# Mutating a nanobody against a BrnT family toxin

The target is a BrnT family toxin: MKIEKVVIPAGIENKIESKHNVRVNEIRQALINEPRIRFAEKGNVKGNDVYVAFGRTFGGRYLSVFFVYKPENKTGIVISARDMTKKERKAYGKK

The starting nanobody, numbered sequentially along its chain: DVQLVESGGGLVQPGGSLRLSCAASESNFSEYFMAWYRQGPGEQRELVAVIWTDGSADYADSVKGRFTISRDNAKNMVYLLMSNLRPEDTAVYYCNRNREPPWGQGTQVTVSS

In silico complex, binder last:
């Protein structure tokens, strides 16, 4: 999957920061810094499928970033982000 | 297809400075984040710096405080100002917005006394 644009809507940005203390630059870094991307959930309409990126910030923080991928313009639209769970971090480190 | 042309590399002494340039040949340049990568001898390409569409930047820890990325959307240009250069900064430098093709030819930076 090739991501050329990252969109974080302002309402989503504020919610992620207040709930998980994750900043927009950390989300963007995790999406481009050797992410492991998995299909998460089928969308109700074509082009609204949800993916998760398991990635690290440049400071070494492990994040799970949930996004809708728009293949027509290679855009990731962020819908949620949080620290990886213990299970997710273990699976990420095996490779 | 986008074409990426890097320039501004050269031979410089440790502690020296260089400014790299990247010309992009696409009409929607301002809509994309852009990045500089580098590849040393026998190494994989590594991300060095990113400039986002809002003008903010992120840097790899190895260059933070020494390198500055910037862009000129009117000219479809990305720049990398490299200061206080070290021998370990020796590499071919590439601009791209993803770590995948197409790549330009790159510009060689050599830091040696």
């Amino acid at each position: 999957m090739k991501i050329e644009k990252v969109v974080i809507p302002a309402g989503i940005e504020n919610k992620i920061e207040s709930k998980h203390n994750v900043r927009v630059n950390e989300i963007r870094q995790a999406l481009i810094n050797e992410p492991r991307i998995r299909f998460a959930e089928k969308g109700n309409v074509k082009g609204n499928d949800v993916y998760v990126a398991f990635g690290r910030t440049f400071g070494g923080r492990y994040l799970s970033v949930f996004f809708v991928y728009k293949p027509e313009n290679k855009t990731g639209i962020v819908i949620s982000a949080r620290d990886m769970t213990k299970k997710e971090r273990k699976a990420y480190g095996k490779k | 297809d986008v074409q990426l042309v890097e320039s501004g590399g050269g031979l410089v002494q440790p502690g020296g400075s260089l400014r790299l340039s990247c010309a992009a040949s696409e009409s929607n340049f301002s809509e994309y984040f852009m990045a500089w990568y580098r590849q040393g001898p026998g190494e994989q390409r590594e991300l060095v710096a990113v400039i986002w569409t809002d003008g903010s930047a992120d840097y790899a820890d190895s260059v933070k405080g020494r390198f500055t990325i910037s862009r000129d959307n009117a000219k479809n240009m990305v720049y990398l100002l490299m200061s206080n250069l070290r021998p370990e900064d020796t590499a071919v430098y590439y601009c791209n917005r993803n770590r995948e093709p197409p790549w330009g030819q790159g510009t060689q930076v050599t830091v040696s006394s």

Every structure and outcome below is a computed prediction, and none has been measured in the lab.

## Mutant 1: N98Q

Does N98Q give better predicted affinity than the starting sequence?

Result: No, predicted affinity is far poorer. The binder's Asn98, in the CDR3 loop, rests against target Lys2. Glutamine keeps the amide but adds a methylene, and the mutant has no reliable bound pose, which suggests that length matters here. The starting design remains the parent sequence, the base for further mutations.

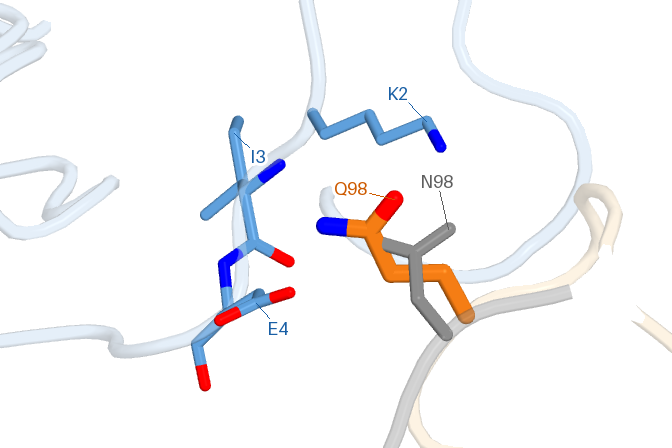
N98Q beside target Lys2, Ile3 and Glu4, with the old side chain gray, the new one orange and target residues blue. These views use one predicted model apiece and draw its polar contacts as dashes; the discussion ignores those that don't recur across predictions.

## Mutant 2: W52Q/R97A/R99K

Is W52Q/R97A/R99K bad news for modelled binding?

Result: Yes, modelled binding suffers badly, and the parent sequence stays. In CDR2, Trp52 lies against target Arg28 and Ile32. In CDR3, Arg97 forms a salt bridge with target Glu4, and Arg99 touches target Glu34. The mutant cannot be placed with confidence. Losing the aromatic ring or the salt bridge could be responsible, but the effects cannot be separated.

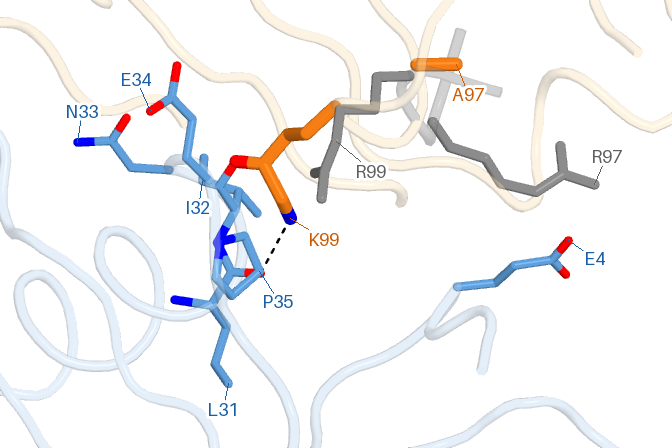
R97A and R99K with target Glu4, Ile32 and Glu34.

## Mutant 3: Y32D

Is Y32D predicted to be a gain-of-affinity mutation?

Result: No, it sharply reduces predicted affinity and is dropped. Tyr32 in CDR1 leans on target Glu4 and Lys5, whereas the mutant yields no convincing complex. Aspartate removes a broad ring and may also be repelled by Glu4.

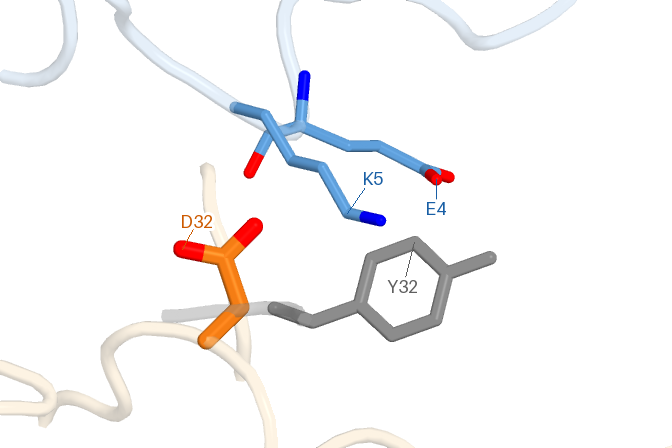
Y32D next to target Glu4 and Lys5.

## Mutant 4: S56A

Consider S56A: does computed binding drop?

Result: No, computed binding holds steady. Ser56 in CDR2 hydrogen-bonds to target Arg28, which alanine only grazes, so that bond looks dispensable. Elsewhere, the binder's Asn98 and Pro101 lose contacts with target Lys2, while its Glu100 gains a salt bridge to target Lys74 but sits near the like-charged Glu4. The parent sequence is unchanged.

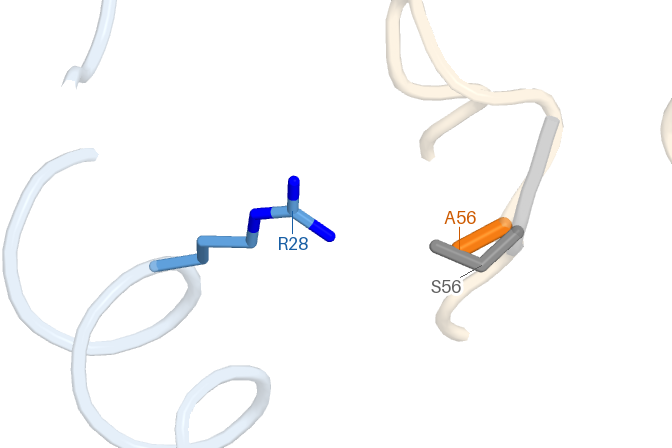
S56A beside target Arg28.

## Mutant 5: F33L

Does F33L give better predicted affinity than the parent sequence?

Result: Yes, predicted affinity is better, and F33L is carried forward. Phe33 in CDR1 contacts target Glu4, Lys5 and Ile32. Leucine, smaller but still hydrophobic, keeps Glu4 and Ile32 and adds a backbone hydrogen bond to Glu4.

The binder's Trp52 now reaches target Val6, Asp58 replaces Asp54 and Ser56 in bonding to target Arg28, and Asn98 stops packing against target Lys2. The gain may come from this wider rearrangement.

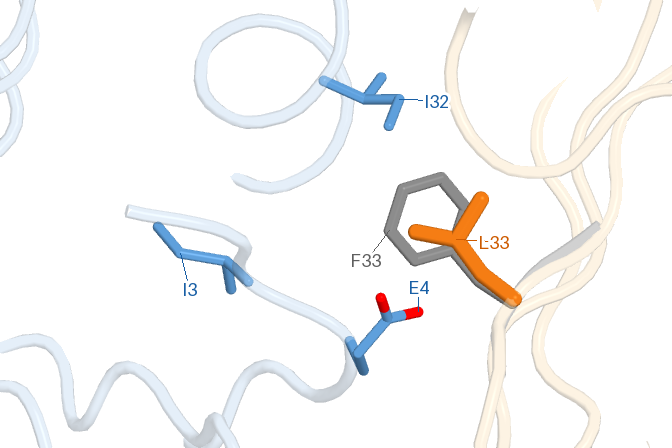
F33L with target Ile3, Glu4 and Ile32, the old binder overlaid on the new pose.

## Mutant 6: R99Y

Does R99Y spell trouble for predicted binding?

Result: Yes, predicted binding suffers, so arginine stays. Arg99 in CDR3 hydrogen-bonds to the backbone of target Ile32 and lies against Glu34. Tyrosine makes no lasting contact, probably because this acidic spot favors a flexible, positive side chain.

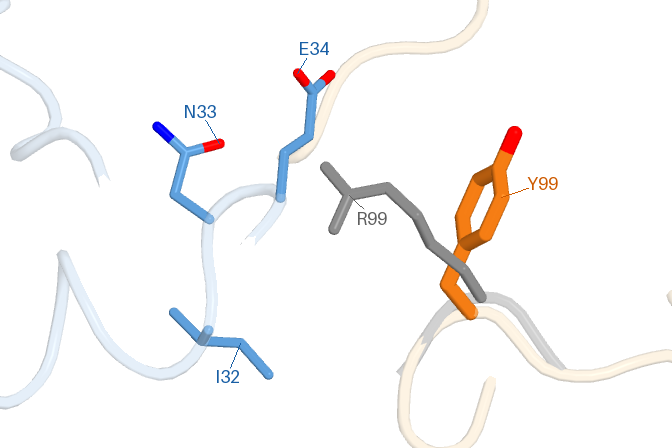
R99Y near target Ile32, Asn33 and Glu34.

## Mutant 7: Y59H

Does Y59H bring a gain in computed affinity?

Result: No, computed affinity is essentially unchanged, and the mutation is not kept. Tyr59 in CDR2 only brushes target Gln29 and Phe58, and histidine just skims Phe58. So peripheral a position seems to have little at stake.

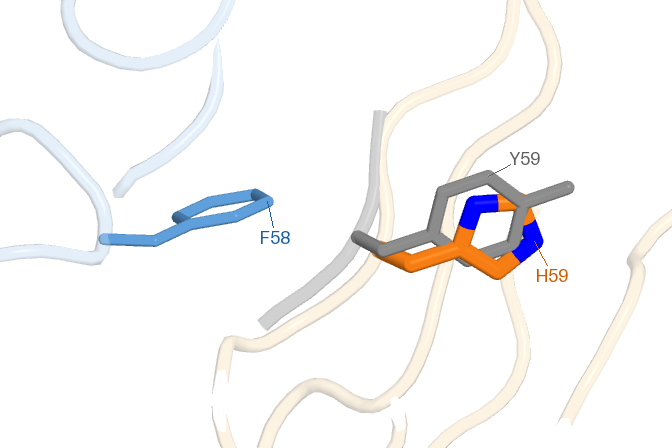
Y59H beside target Phe58.

## Mutant 8: T53E

Take T53E: does modelled binding fall?

Result: No, modelled binding stays about level. Thr53 in CDR2 touches target Glu4 and hydrogen-bonds to its backbone, while glutamate rests on Lys5 instead. The binder's Leu33 gains a backbone-to-backbone bond with Glu4 but loses target Ile32, and Asp54 and Ser56 take back the bonding to target Arg28 from Asp58. These trades appear to cancel, and the parent sequence keeps threonine.

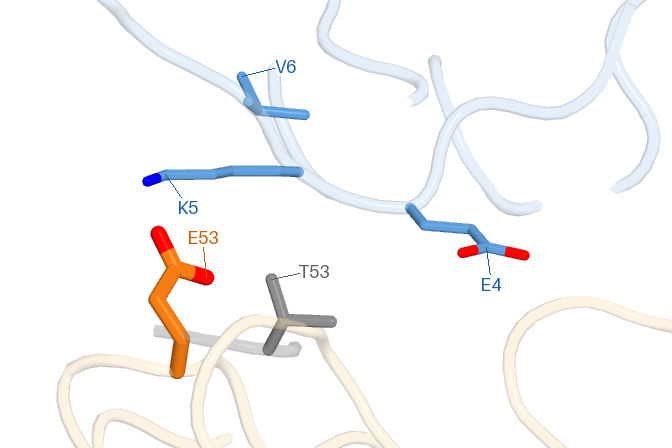
T53E alongside target Glu4, Lys5 and Val6.

## Mutant 9: W52Y

Does W52Y improve on the parent sequence's predicted affinity?

Result: No, predicted affinity is much poorer, and tryptophan stays. Here Trp52 in CDR2 spans the target from the Ile3 to Val6 stretch across to Arg28 and Ile32 on a helix. Tyrosine gives no trustworthy pose, perhaps because its smaller ring cannot cover that surface.

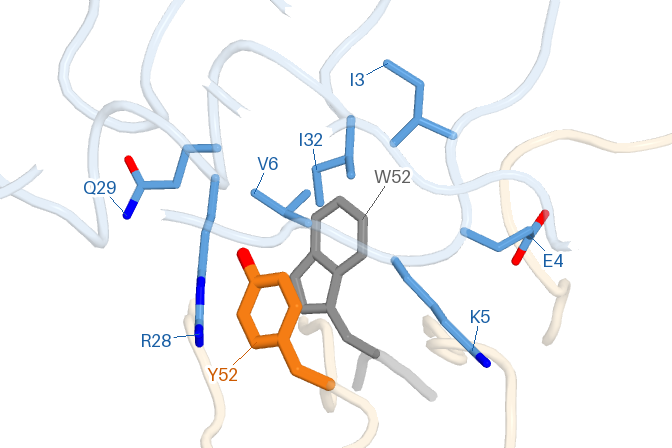
W52Y among target Ile3 to Val6, Arg28 and Ile32.

## Mutant 10: D58W

Is D58W bad news for computed binding?

Result: Yes, computed binding suffers heavily, and the mutation is rejected. Asp58 in CDR2 forms a salt bridge with target Arg28, hydrogen-bonds to Gln29 and touches Phe58. The mutant has no dependable placement, plausibly because tryptophan removes the charge and crowds a polar site.

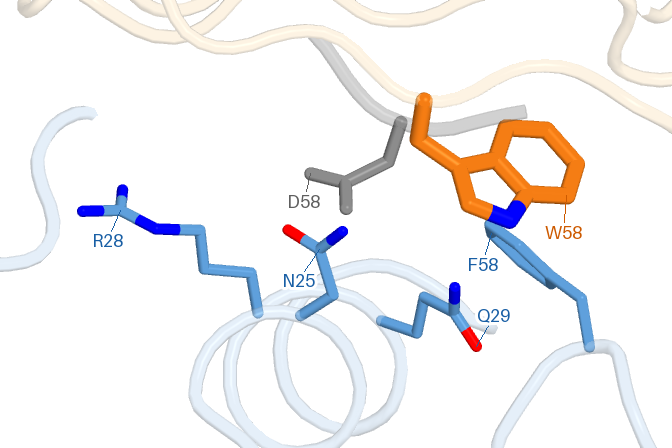
D58W with target Asn25, Arg28, Gln29 and Phe58.

## Mutant 11: W52V/A57P/D58S

Is W52V/A57P/D58S expected to raise affinity?

Result: No, it greatly reduces predicted affinity, and the parent sequence stands. These CDR2 mutations shrink Trp52 and Asp58, which both grip the target helix around Arg28, and put a rigid proline at Ala57, which hardly reaches that arginine. No credible complex emerges, and any of the three could be to blame.

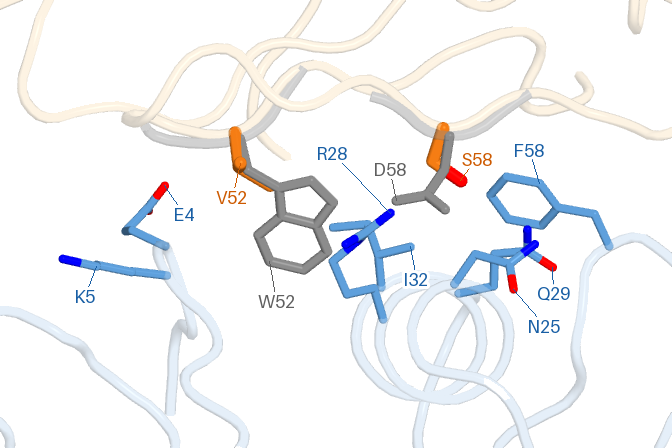
W52V and D58S overlaid on the earlier design's pose, near target Arg28, Gln29, Ile32 and Phe58.

## Mutant 12: N98T

Judge N98T: does predicted binding drop?

Result: No, predicted binding holds steady. Asn98 in CDR3 makes a backbone hydrogen bond to target Lys2. Threonine scarcely meets Lys2, but the neighboring Arg99 gains a hydrogen bond to target Asn33, which may compensate. A compact side chain seems tolerable, though the parent sequence retains asparagine.

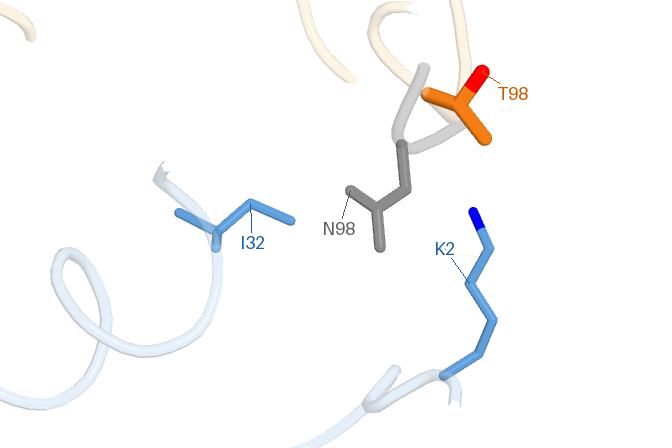
N98T with target Lys2 and Ile32.

## Mutant 13: L33F/E100Q/P101R

Does L33F/E100Q/P101R give better modelled affinity than the parent sequence?

Result: Yes, modelled affinity is better, and all three mutations are carried forward. The restored Phe33 lacks leucine's backbone bond to target Glu4, but keeps touching Glu4 and Ile32 and adds Ile3. In CDR3, Glu100 only grazes target Lys2, whereas Gln100 settles against Lys2 and Glu4. Neither proline nor arginine at 101 makes steady contact.

Elsewhere, the binder's Glu31 and Tyr32 engage target Lys5 and its Val50 meets target Phe58, while Trp52 loses target Val6 and Asp58 loses its salt bridge. Removing a negative charge near Glu4 may help, but no single mutation can take the credit.

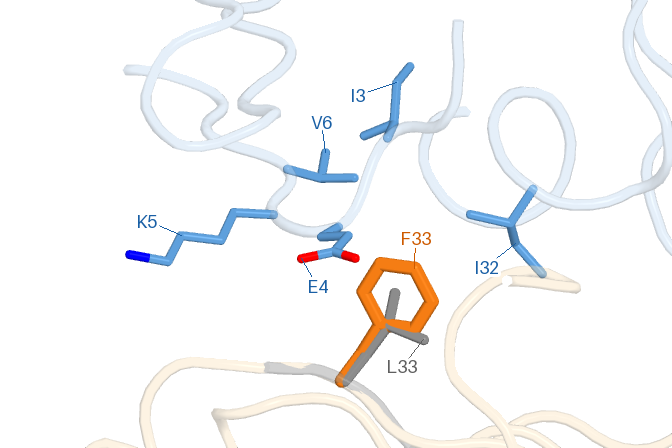
L33F with target Ile3, Glu4, Lys5 and Ile32, the old binder overlaid on the new pose.

## Mutant 14: E31K/W52E/R97W

Does E31K/W52E/R97W hurt predicted binding?

Result: Yes, predicted binding suffers severely, and the mutant is discarded. In the parent sequence, Glu31 in CDR1 pairs with target Lys5, Arg97 pairs with target Glu4, and Trp52 covers target Arg28 and Ile32. The mutant finds no reliable pose. Reversing one charge, deleting another and swapping a ring for an acid could each contribute.

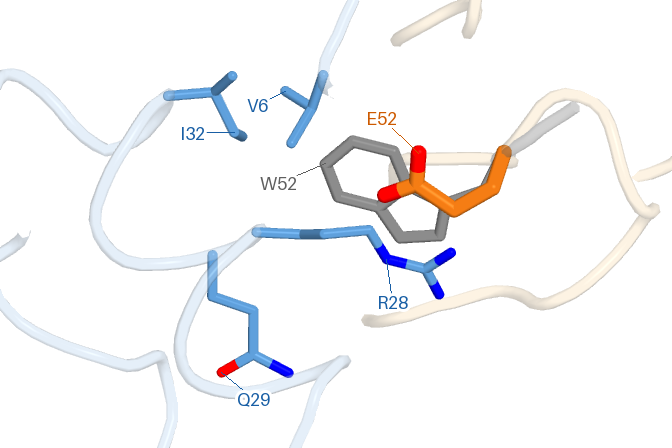
W52E overlaid on the earlier design's pose, with target Val6, Arg28, Gln29 and Ile32.

## Mutant 15: Q100R

Is Q100R predicted to be a gain-of-affinity mutation?

Result: Yes, predicted affinity improves, and Q100R joins the parent sequence. Gln100 in CDR3 lies against target Lys2 and Glu4. Arginine gives up Lys2 but forms a salt bridge with Glu4, which apparently outweighs sitting close to the target's positive Lys74.

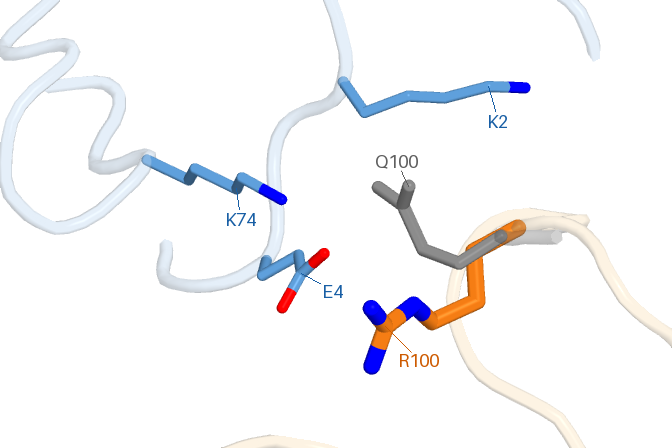
Q100R among target Lys2, Glu4 and Lys74.

## Mutant 16: F33L

Consider F33L in this parent sequence: does computed binding drop?

Result: Yes, computed binding drops, so phenylalanine stays. Phe33 contacts target Ile3, Glu4, Lys5 and Ile32. Leucine holds only Glu4, with a backbone-to-backbone hydrogen bond, and the binder's Val50 loses target Phe58. The same mutation helps in mutant 5, where leucine still reaches Ile32, so its effect seems to depend on the CDR3 residues that have since changed.

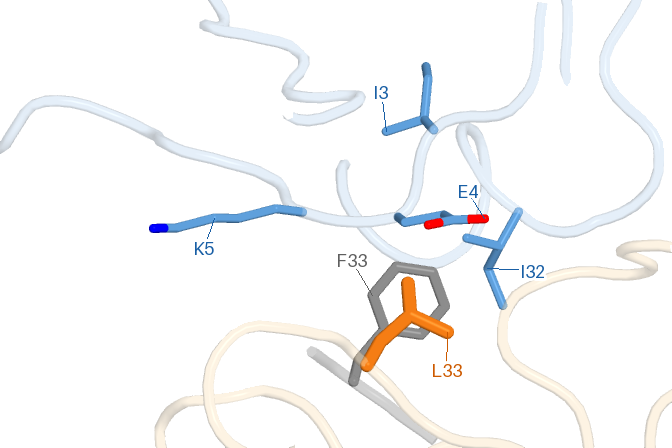
F33L beside target Ile3, Glu4, Lys5 and Ile32.

## Mutant 17: N98M

Does N98M give better predicted affinity than the parent sequence?

Result: No, predicted affinity is far poorer, and asparagine stays. Asn98 in CDR3 hydrogen-bonds to the backbone of target Ile3. Methionine keeps the backbone bond to target Lys2 and touches Lys2, Ile3 and Ile32, but loses the Ile3 bond, while the binder's Phe33 loses target Lys5. Since glutamine also fares badly and threonine is tolerated, excess length is a plausible cause.

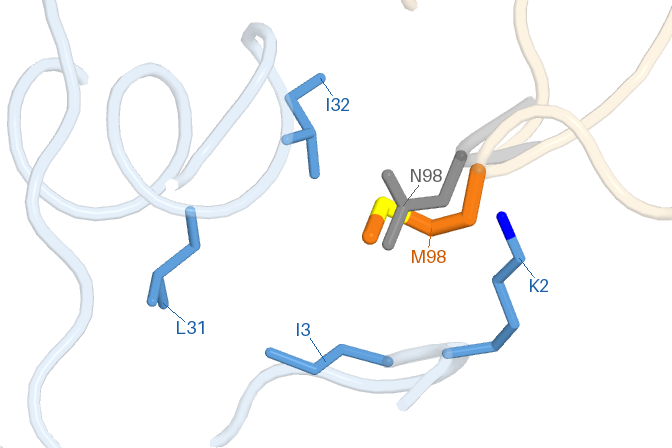
N98M with target Lys2, Ile3, Leu31 and Ile32.

## The final design: E100R/P101R

The best design overall is mutant 15: DVQLVESGGGLVQPGGSLRLSCAASESNFSEYFMAWYRQGPGEQRELVAVIWTDGSADYADSVKGRFTISRDNAKNMVYLLMSNLRPEDTAVYYCNRNRRRPWGQGTQVTVSS

It differs from the start only by E100R/P101R and is predicted to bind far better, with moderate confidence in the modelled interface.

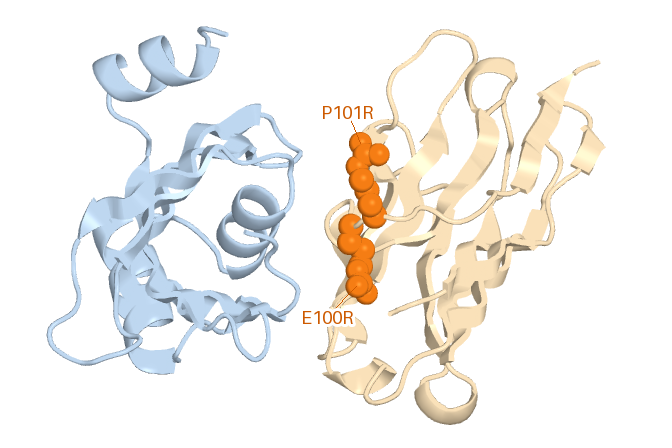
The final complex, with the target pale blue, the binder pale orange and the E100R/P101R side chains as orange spheres.

## What this target wants from a binder

The predictions favor an aromatic core of Tyr32, Phe33 and Trp52, covering target Ile3 to Lys5 and the helix bearing Arg28 and Ile32. Leucine suits position 33 only with the original CDR3. Beside this core, the binder's hydrophobic Leu47 and Val50 meet target Phe58.

Around it, they favor matched charges: arginines at binder positions 97 and 100 for target Glu4, arginine at 99 for target Glu34, and aspartates at 54 and 58 for target Arg28 and Gln29. Position 98 does best with a short polar side chain. The mutations tried at 53, 56 and 59 matter little, and Arg101 is never tested alone.

The models argue against replacing Trp52, even with tyrosine, and against aspartate at binder position 32, tryptophan at 58, tyrosine at 99 or a long side chain at 98.